# Designing a minibinder against DNA helicase II

The target is DNA helicase II from Polyangiaceae, possibly a single domain of it.

Target sequence: MLRYANGWDPLRDPAPPKPAETAAEQKERAWKEALAGRMDEKAAPYRTTARFAPGDLVDHTKFGRGLVRRVDGAKIEVIFKDGARLLAHAMPG

Starting binder sequence: SGAGGANVDFDKPYDVPAIADSMIEEAKSPRELVRRLRRFLSRRSLRRFTRLLREQSPALFEEFRRVFIEGEGLTTDAEFRRGLAQ

This is the structural model for those sequences.
Amino acid sequence: MLRYANGWDPLRDPAPPKPAETAAEQKERAWKEALAGRMDEKAAPYRTTARFAPGDLVDHTKFGRGLVRRVDGAKIEVIFKDGARLLAHAMPG
Amino acid sequence: SGAGGANVDFDKPYDVPAIADSMIEEAKSPRELVRRLRRFLSRRSLRRFTRLLREQSPALFEEFRRVFIEGEGLTTDAEFRRGLAQ
């Protein structure tokens, strides 16, 4: 003997449209992806006299934890939650 | 992708708000700070740093200004402000 389930009607309860991701949300996603699996690692505090390499973790007093993505001379690109920033490093102490 | 327009162009100047506290702390004195800023910052970045310093630490700004005038051979506050505005 077969018995039908009750009359749930998916056409009457459409899922709401997914809202478009804001620029801030996109930056946070990129940051989370860059730090995936590394939030438990030790990071060096940011200082202009410290030397960083691509892939290094850095803790900034204003912007929190970031990942060094690129290095070119005395300039480094660091990915923070609120976006990428161009910082100085390896300055003479 | 959201920071697609937020990829940093290495031809752009430093993010001054992001480096300022460390620049000040590492310099150990106003004279050393002036020397480092002149060596490592473009004129545009130096102007931004100076505005930030004036807003956040007026006392340190006055010490920095005194050393900067002395080091540049400027004779007046007006000359100092013009030098930084250019």
């Amino acid at each position: 003997m077969l018995r039908y389930a009750n009359g749930w009607d998916p056409l009457r309860d459409p899922a709401p449209p997914k809202p478009a991701e804001t620029a801030a949300e996109q930056k946070e996603r990129a940051w989370k992806e860059a730090l995936a699996g590394r939030m438990d690692e030790k990071a060096a505090p940011y200082r202009t006299t410290a030397r960083f390499a691509p892939g290094d973790l850095v803790d900034h007093t204003k912007f929190g934890r970031g990942l060094v993505r690129r290095v070119d001379g005395a300039k480094i690109e660091v990915i923070f939650k609120d976006g990428a920033r161009l910082l100085a490093h390896a300055m003479p102490g | 992708s959201g920071a697609g327009g937020a990829n940093v162009d290495f031809d752009k100047p430093y993010d001054v708000p992001a480096i300022a506290d460390s620049m000040i702390e590492e310099a150990k004195s106003p004279r050393e700070l002036v020397r480092r800023l002149r060596r490592f910052l473009s004129r545009r970045s130096l102007r931004r740093f100076t505005r930030l310093l004036r807003e956040q630490s007026p006392a340190l700004f006055e010490e920095f200004r005194r050393v900067f005038i002395e080091g540049e051979g400027l004779t007046t506050d007006a000359e100092f402000r013009r030098g930084l505005a250019q």

Every structure and outcome here is a computational prediction, and none has been tested by experiment.

## 1. p.Glu26Leu

What happens when Glu26, in the binder's first helix, becomes a hydrophobic leucine?

Result: The mutant is expected to be a much weaker binder than the starting design, which remains the running best. Glu26 forms a salt bridge with target Arg47 and a hydrogen bond with target Thr49. Leucine can make neither, but the mutant cannot be placed reliably on the target, so the cause is uncertain.

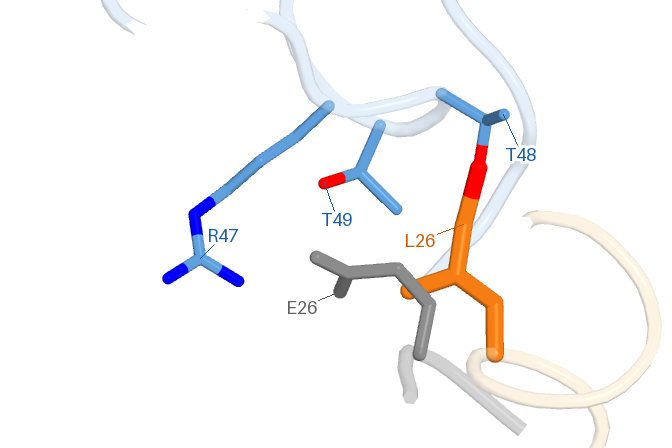
The p.Glu26Leu site, with the old side chain in gray, the new one in orange, and target Arg47, Thr48 and Thr49 in blue. Throughout, dashed lines are the polar contacts of just the one model drawn; only those that persist from model to model count as bonds in the text.

## 2. p.Pro13Asp

How does the binder respond when Pro13, in the loop before its first helix, becomes aspartate?

Result: A stronger binder is expected, and this mutant becomes the running best. Either residue only grazes target Leu86, while binder Ser22 gains a hydrogen bond to target Thr48. Removing proline's rigid ring may let the loop settle differently, though the local contacts do not explain the gain.

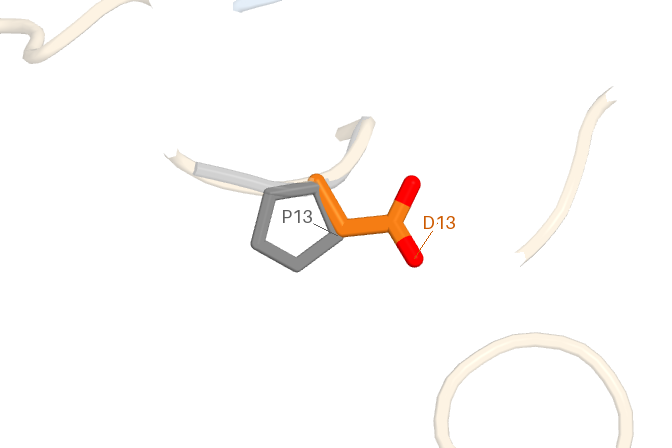
The p.Pro13Asp site, with no target residue near enough to draw.

## 3. p.Asp21Trp

What does a bulky tryptophan do in place of Asp21 in the binder's first helix?

Result: Predicted binding is about the same, so Asp21 stays. Its salt bridge with target Lys62 gives way to tryptophan packing against target His60, Thr61 and Lys62, and the binder shifts. The broader contact may make up for the lost charge pair.

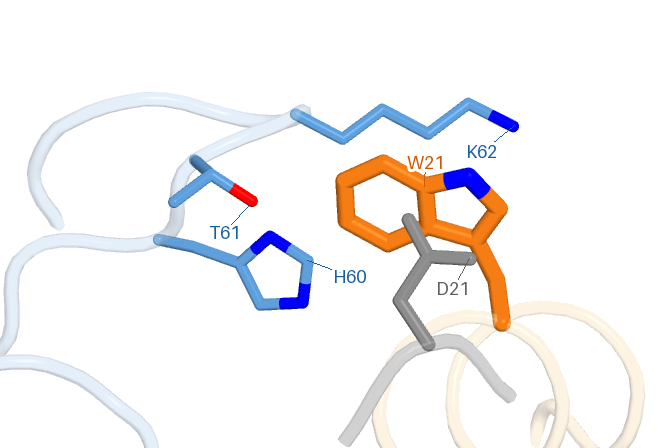
The p.Asp21Trp mutation beside target His60, Thr61 and Lys62.

## 4. p.Glu26Val

How does a small, branched valine fare in place of binder Glu26?

Result: The mutant is expected to bind about as well as the running best and is not kept. Valine still rests against target Thr49 but loses the salt bridge to target Arg47. Binder Glu25 takes over that pairing, which may cushion the loss.

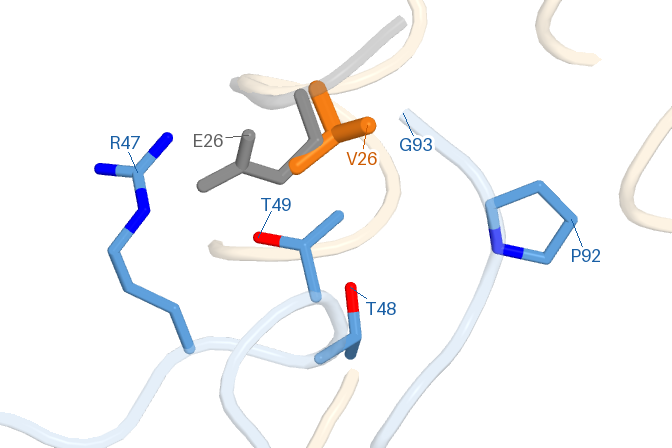
The p.Glu26Val mutation with target Arg47, Thr48, Thr49, Pro92 and Gly93.

## 5. p.Phe40Asn

What follows when aromatic Phe40, in the binder's second helix, becomes a small, polar asparagine?

Result: This mutant is expected to be a stronger binder and becomes the running best, with Asp13 retained. Phe40 lies against target Met91, whereas Asn40 touches target Pro92 and hydrogen bonds to its backbone. An amide plausibly suits the backbone of the target's tail.

The binder also shifts. Its Val8 meets target Ala74 and Met91, its Asp11 pairs with target Lys75, and its Phe10 leaves target Arg70 and Asp72.

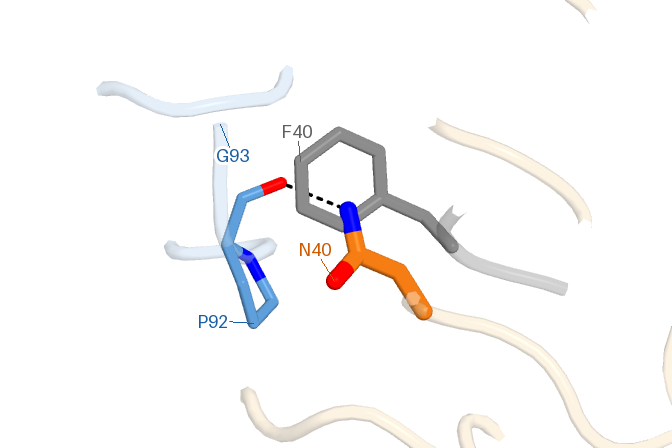
The p.Phe40Asn mutation near target Pro92 and Gly93, with the old binder laid onto the new pose.

## 6. p.Tyr14Ala

What is the effect of trimming Tyr14, in the binder's loop, to alanine?

Result: A far weaker binder is expected, so Tyr14 stays. Its ring lies against Lys75, Leu87 and Ala88 on the target's strands, and the mutant has no dependable bound position. A methyl group is probably too small to cover that surface.

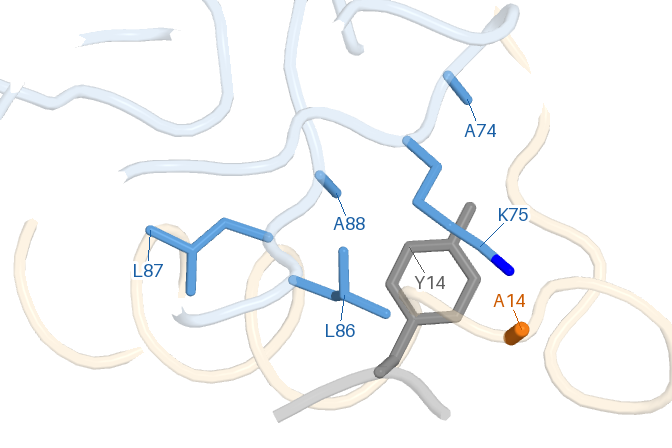
The p.Tyr14Ala mutant laid onto the earlier pose, with target Lys75, Leu87 and Ala88.

## 7. p.Ile19Asp

What if Ile19, in the binder's first helix, becomes aspartate?

Result: The mutant is expected to be a much weaker binder and is dropped. Ile19 contacts the nonpolar target residues Leu87 and Ala88, while aspartate yields no convincing complex. The likely cost is losing hydrophobic packing while pushing a charge against a greasy patch.

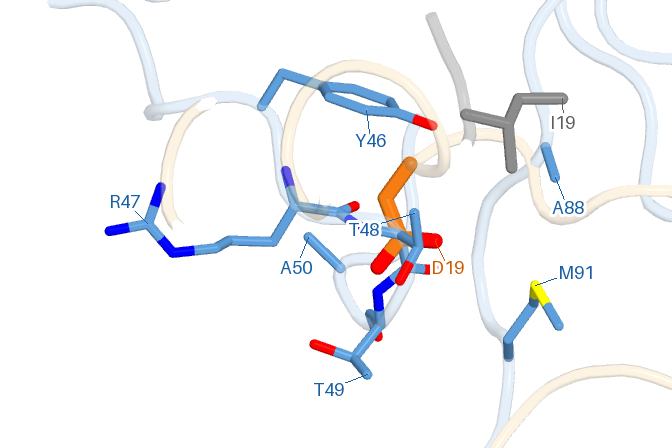
The p.Ile19Asp mutant laid onto the earlier pose, with target Thr48, Ala88 and Met91.

## 8. p.Asp15Leu

How does leucine compare with Asp15 in the binder's loop?

Result: Predicted binding is far weaker, and the running best stands. Asp15 forms a salt bridge with target Arg85, and its backbone hydrogen bonds to that of target Leu86. The mutant's placement is uncertain. Leucine has the same backbone groups, which suggests that the carboxylate is what matters.

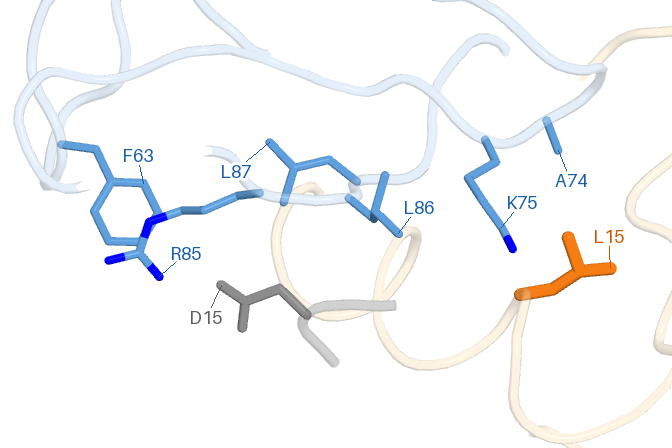
The p.Asp15Leu mutant laid onto the earlier pose, with target Phe63, Arg85 and Leu86.

## 9. p.Glu26Tyr

What does an aromatic tyrosine do in place of binder Glu26?

Result: Binding is expected to be essentially unchanged, so Glu26 stays. In the running best it touches target Arg47 and hydrogen bonds to the side chain and backbone of target Thr48. Tyrosine instead leans on target Arg47 and Thr61, while binder Ala18 and Ser22 gain hydrogen bonds to target His60 and Tyr46, respectively. These exchanges may balance out.

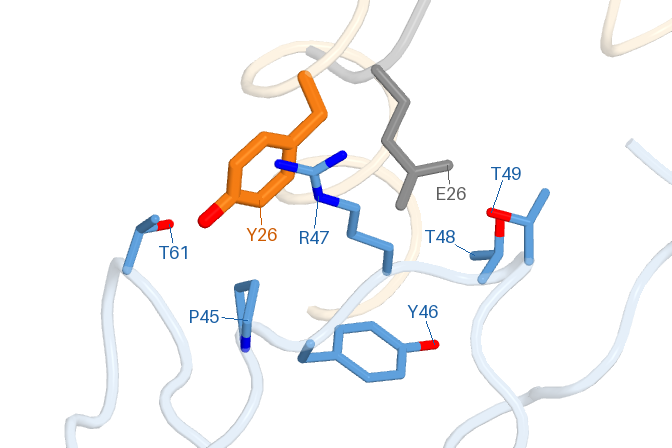
The p.Glu26Tyr mutation with target Tyr46, Arg47, Thr48 and Thr61.

## 10. p.Asp13Met

What happens when Asp13, in the binder's loop, becomes methionine?

Result: A comparable binder is expected, and Asp13 is kept. Aspartate only brushes target Lys75 and Leu86, and methionine brushes just the latter. The earlier gain here may therefore owe more to removing proline than to adding a charge.

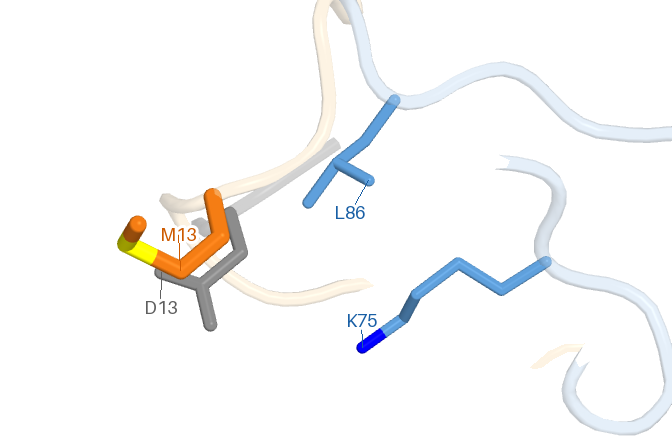
The p.Asp13Met mutation near target Lys75 and Leu86.

## 11. p.Arg36Tyr

How does tyrosine fare in place of Arg36 in the binder's second helix?

Result: The mutant is expected to be a much weaker binder and is set aside. Arg36 touches target Gly93, whereas tyrosine lies against target Met91 and Pro92. The binder shifts, regaining contacts through its Phe10 and losing those that its Val8 and Asp11 acquired with p.Phe40Asn. The ring may disturb the arrangement that Asn40 favors.

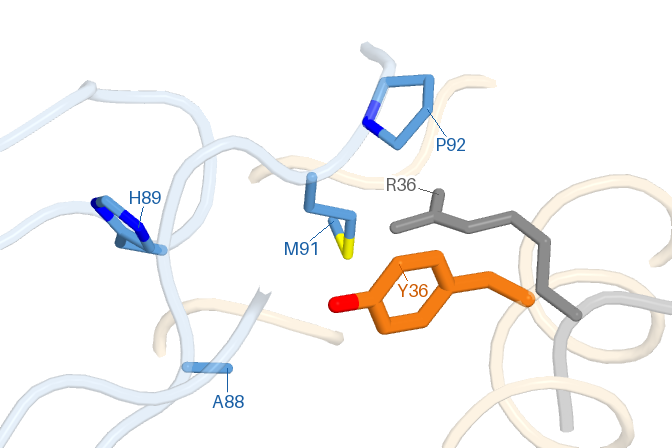
The p.Arg36Tyr mutation near target Met91 and Pro92, with the old binder laid onto the new pose.

## 12. p.Glu26His

What comes of putting histidine in place of binder Glu26?

Result: A weaker binder is expected, so the running best is unchanged. Histidine keeps contact with target Arg47 but loses the hydrogen bonds to target Thr48, and binder Ile19 parts from target Ala88. Contacts gained elsewhere match those seen with tyrosine, but here they apparently fall short of compensating.

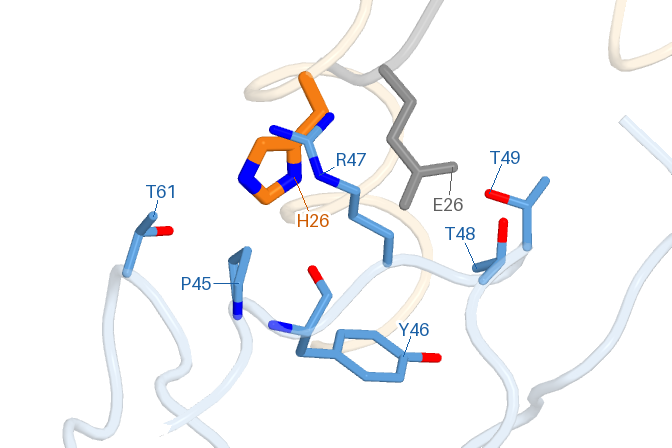
The p.Glu26His mutation with target Tyr46, Arg47, Thr48 and Thr61.

## 13. p.Asp21Lys

What does reversing the charge of binder Asp21 with lysine do?

Result: This mutant is expected to be a far weaker binder and is not carried forward. The salt bridge to target Lys62 disappears, the new lysine finds no lasting partner, and binder Tyr14 loses contact with target Ala88. Since neutral tryptophan is tolerated here, the likely problem is charge repulsion with no packing to offset it.

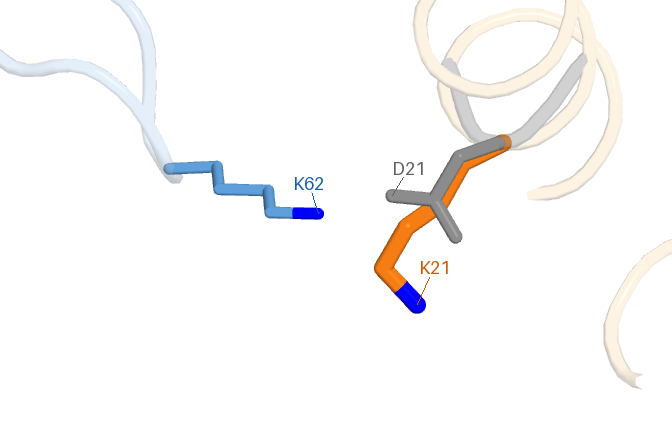
The p.Asp21Lys mutation beside target Lys62.

## 14. p.Glu26Asp

What if binder Glu26 is shortened to aspartate, keeping its charge?

Result: Predicted binding is much weaker, so Glu26 remains. Aspartate forms a salt bridge with target Arg47 but loses the hydrogen bonds to target Thr48, perhaps for lack of reach. Valine and tyrosine manage without those bonds, so the contacts do not fully explain the drop.

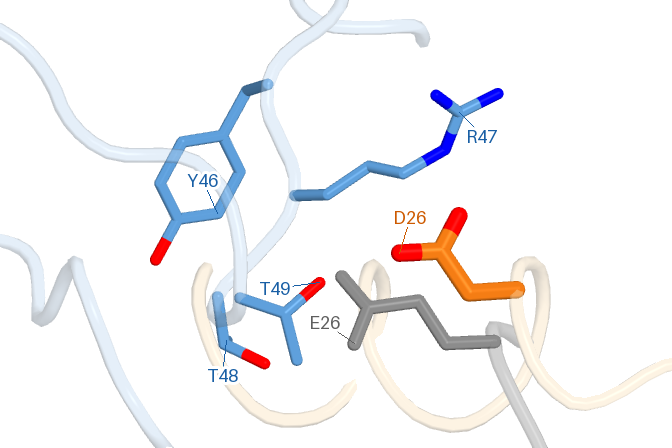
The p.Glu26Asp mutation with target Tyr46, Arg47, Thr48 and Thr49.

## 15. p.Asp15Thr

How does a small, polar threonine compare with binder Asp15?

Result: A much weaker binder is expected, and Asp15 stays. Threonine cannot reproduce the salt bridge to target Arg85, and no reliable complex emerges. Together with the leucine mutant, this suggests that the position needs a negative charge and that polarity alone is insufficient.

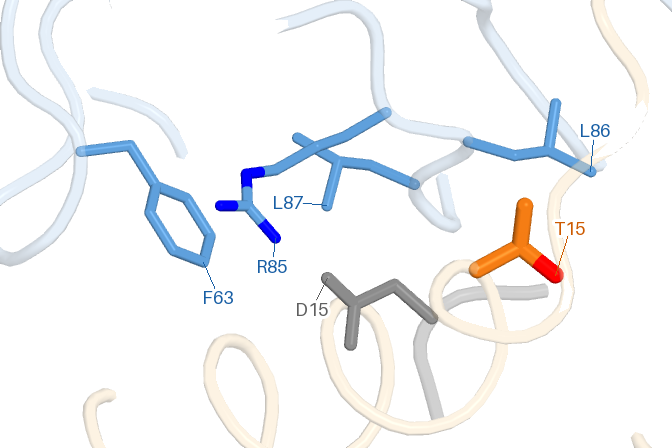
The p.Asp15Thr mutation with target Phe63, Arg85, Leu86 and Leu87.

## 16. p.Gly4Ala

What is the effect of changing Gly4, near the binder's N-terminus, to alanine?

Result: No real change in binding is expected, and glycine is kept. Neither residue holds a lasting contact with the target, so the added methyl group probably has nothing to act on.

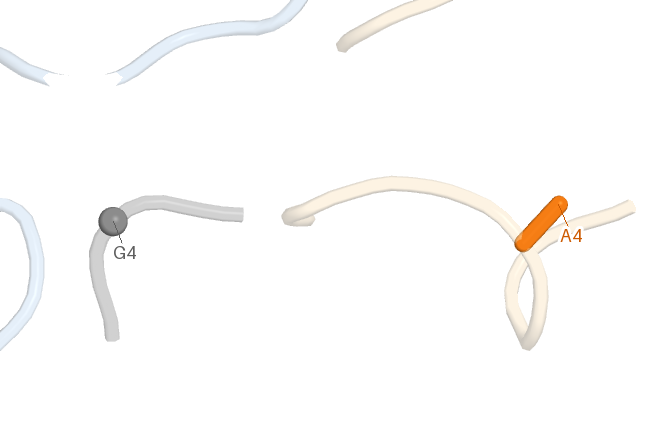
The p.Gly4Ala site, with the old binder laid onto the new pose and no target residue near enough to draw.

## 17. p.Tyr14Trp

What happens when Tyr14, in the binder's loop, grows into tryptophan?

Result: The mutant is expected to be a stronger binder and becomes the running best. Tryptophan keeps the contacts with target Lys75, Leu87 and Ala88 and also reaches target Ala74. Its larger ring probably covers this patch more fully, outweighing the loss of binder Asp11's salt bridge to target Lys75 and binder Val8's contact with target Met91.

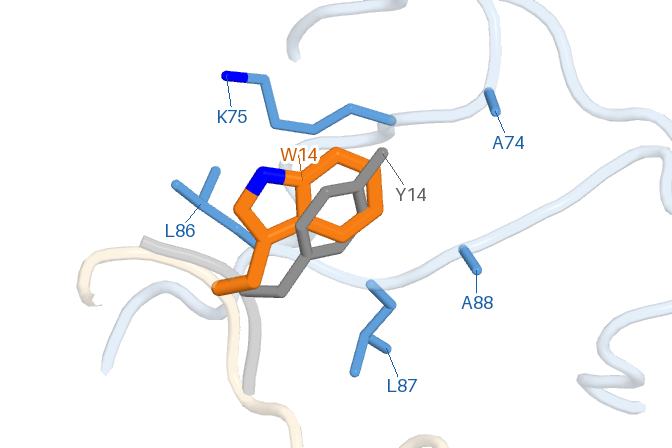
The p.Tyr14Trp mutation with target Ala74, Lys75, Leu87 and Ala88.

## 18. p.Glu25Val

How does valine fare in place of Glu25 in the binder's first helix?

Result: Predicted binding stays about level, so the mutation is not kept. Glu25 only skims target Thr61, and valine makes no persistent contact, which suggests that this position contributes little in the current pose.

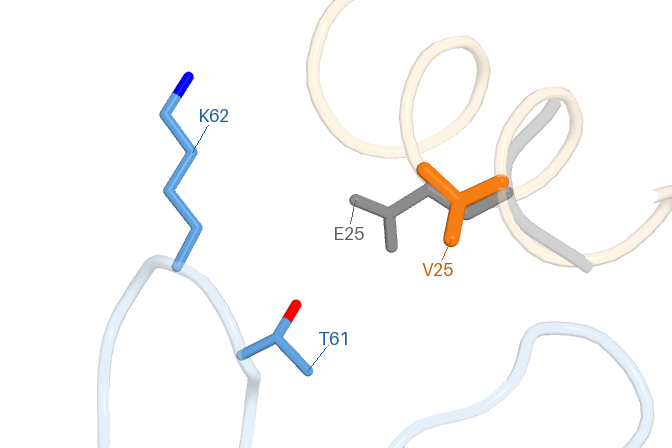
The p.Glu25Val mutation near target Thr61 and Lys62.

## 19. p.Glu26Arg

What follows when binder Glu26 becomes a positively charged arginine?

Result: A far weaker binder is expected, and the running best stands. Arginine still touches target Arg47 but brings a like charge close to it and gives up the hydrogen bonds to target Thr48. Repulsion probably adds to the cost of those lost bonds.

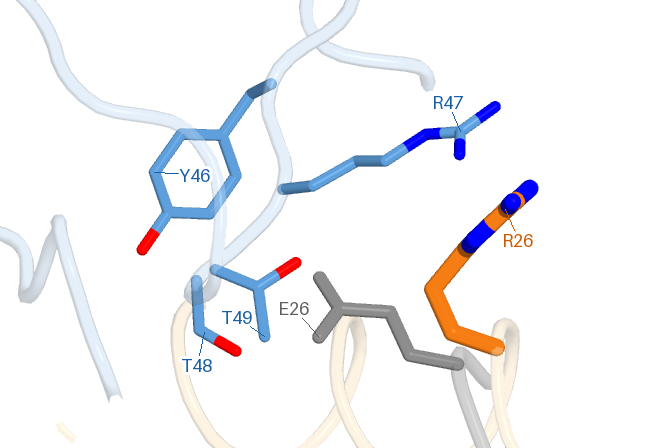
The p.Glu26Arg mutation with target Tyr46, Arg47, Thr48 and Thr49.

## The overall best design

The best design carries p.Pro13Asp, p.Tyr14Trp and p.Phe40Asn. It is expected to be a much stronger binder than the starting design, and its interface is predicted with confidence.

Final binder sequence: SGAGGANVDFDKDWDVPAIADSMIEEAKSPRELVRRLRRNLSRRSLRRFTRLLREQSPALFEEFRRVFIEGEGLTTDAEFRRGLAQ

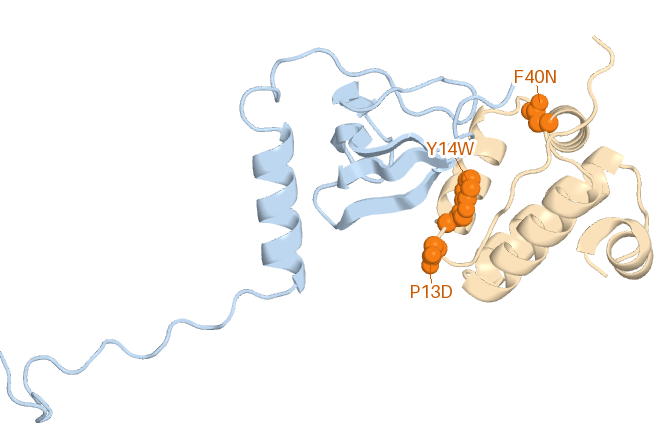
The whole final complex, with the target in pale blue, the binder in pale orange and the side chains that differ from the start as orange spheres.

## What this target wants from a binder

Along the target's strands, the predictions favor a large aromatic at binder position 14, tryptophan above tyrosine, and hydrophobic isoleucine at 19, both against target Leu87 and Ala88. They also favor aspartate at binder position 15, paired with target Arg85.

At the target's loops, they favor asparagine at binder position 40, bonded to the backbone of target Pro92, and arginine over tyrosine at binder position 36. Binder position 21 accepts aspartate or tryptophan beside target Lys62. Nothing tried beats glutamate at binder position 26, although valine and tyrosine match it in the designs where they appear.

The changes to avoid in the binder are shrinking residue 14, neutralizing 15, putting aspartate at 19, and placing a positive charge at 21 or 26, opposite target Lys62 or Arg47. The predictions also disfavor proline at binder position 13, and leucine, histidine or aspartate at 26, where neither charge nor size alone accounts for the outcomes.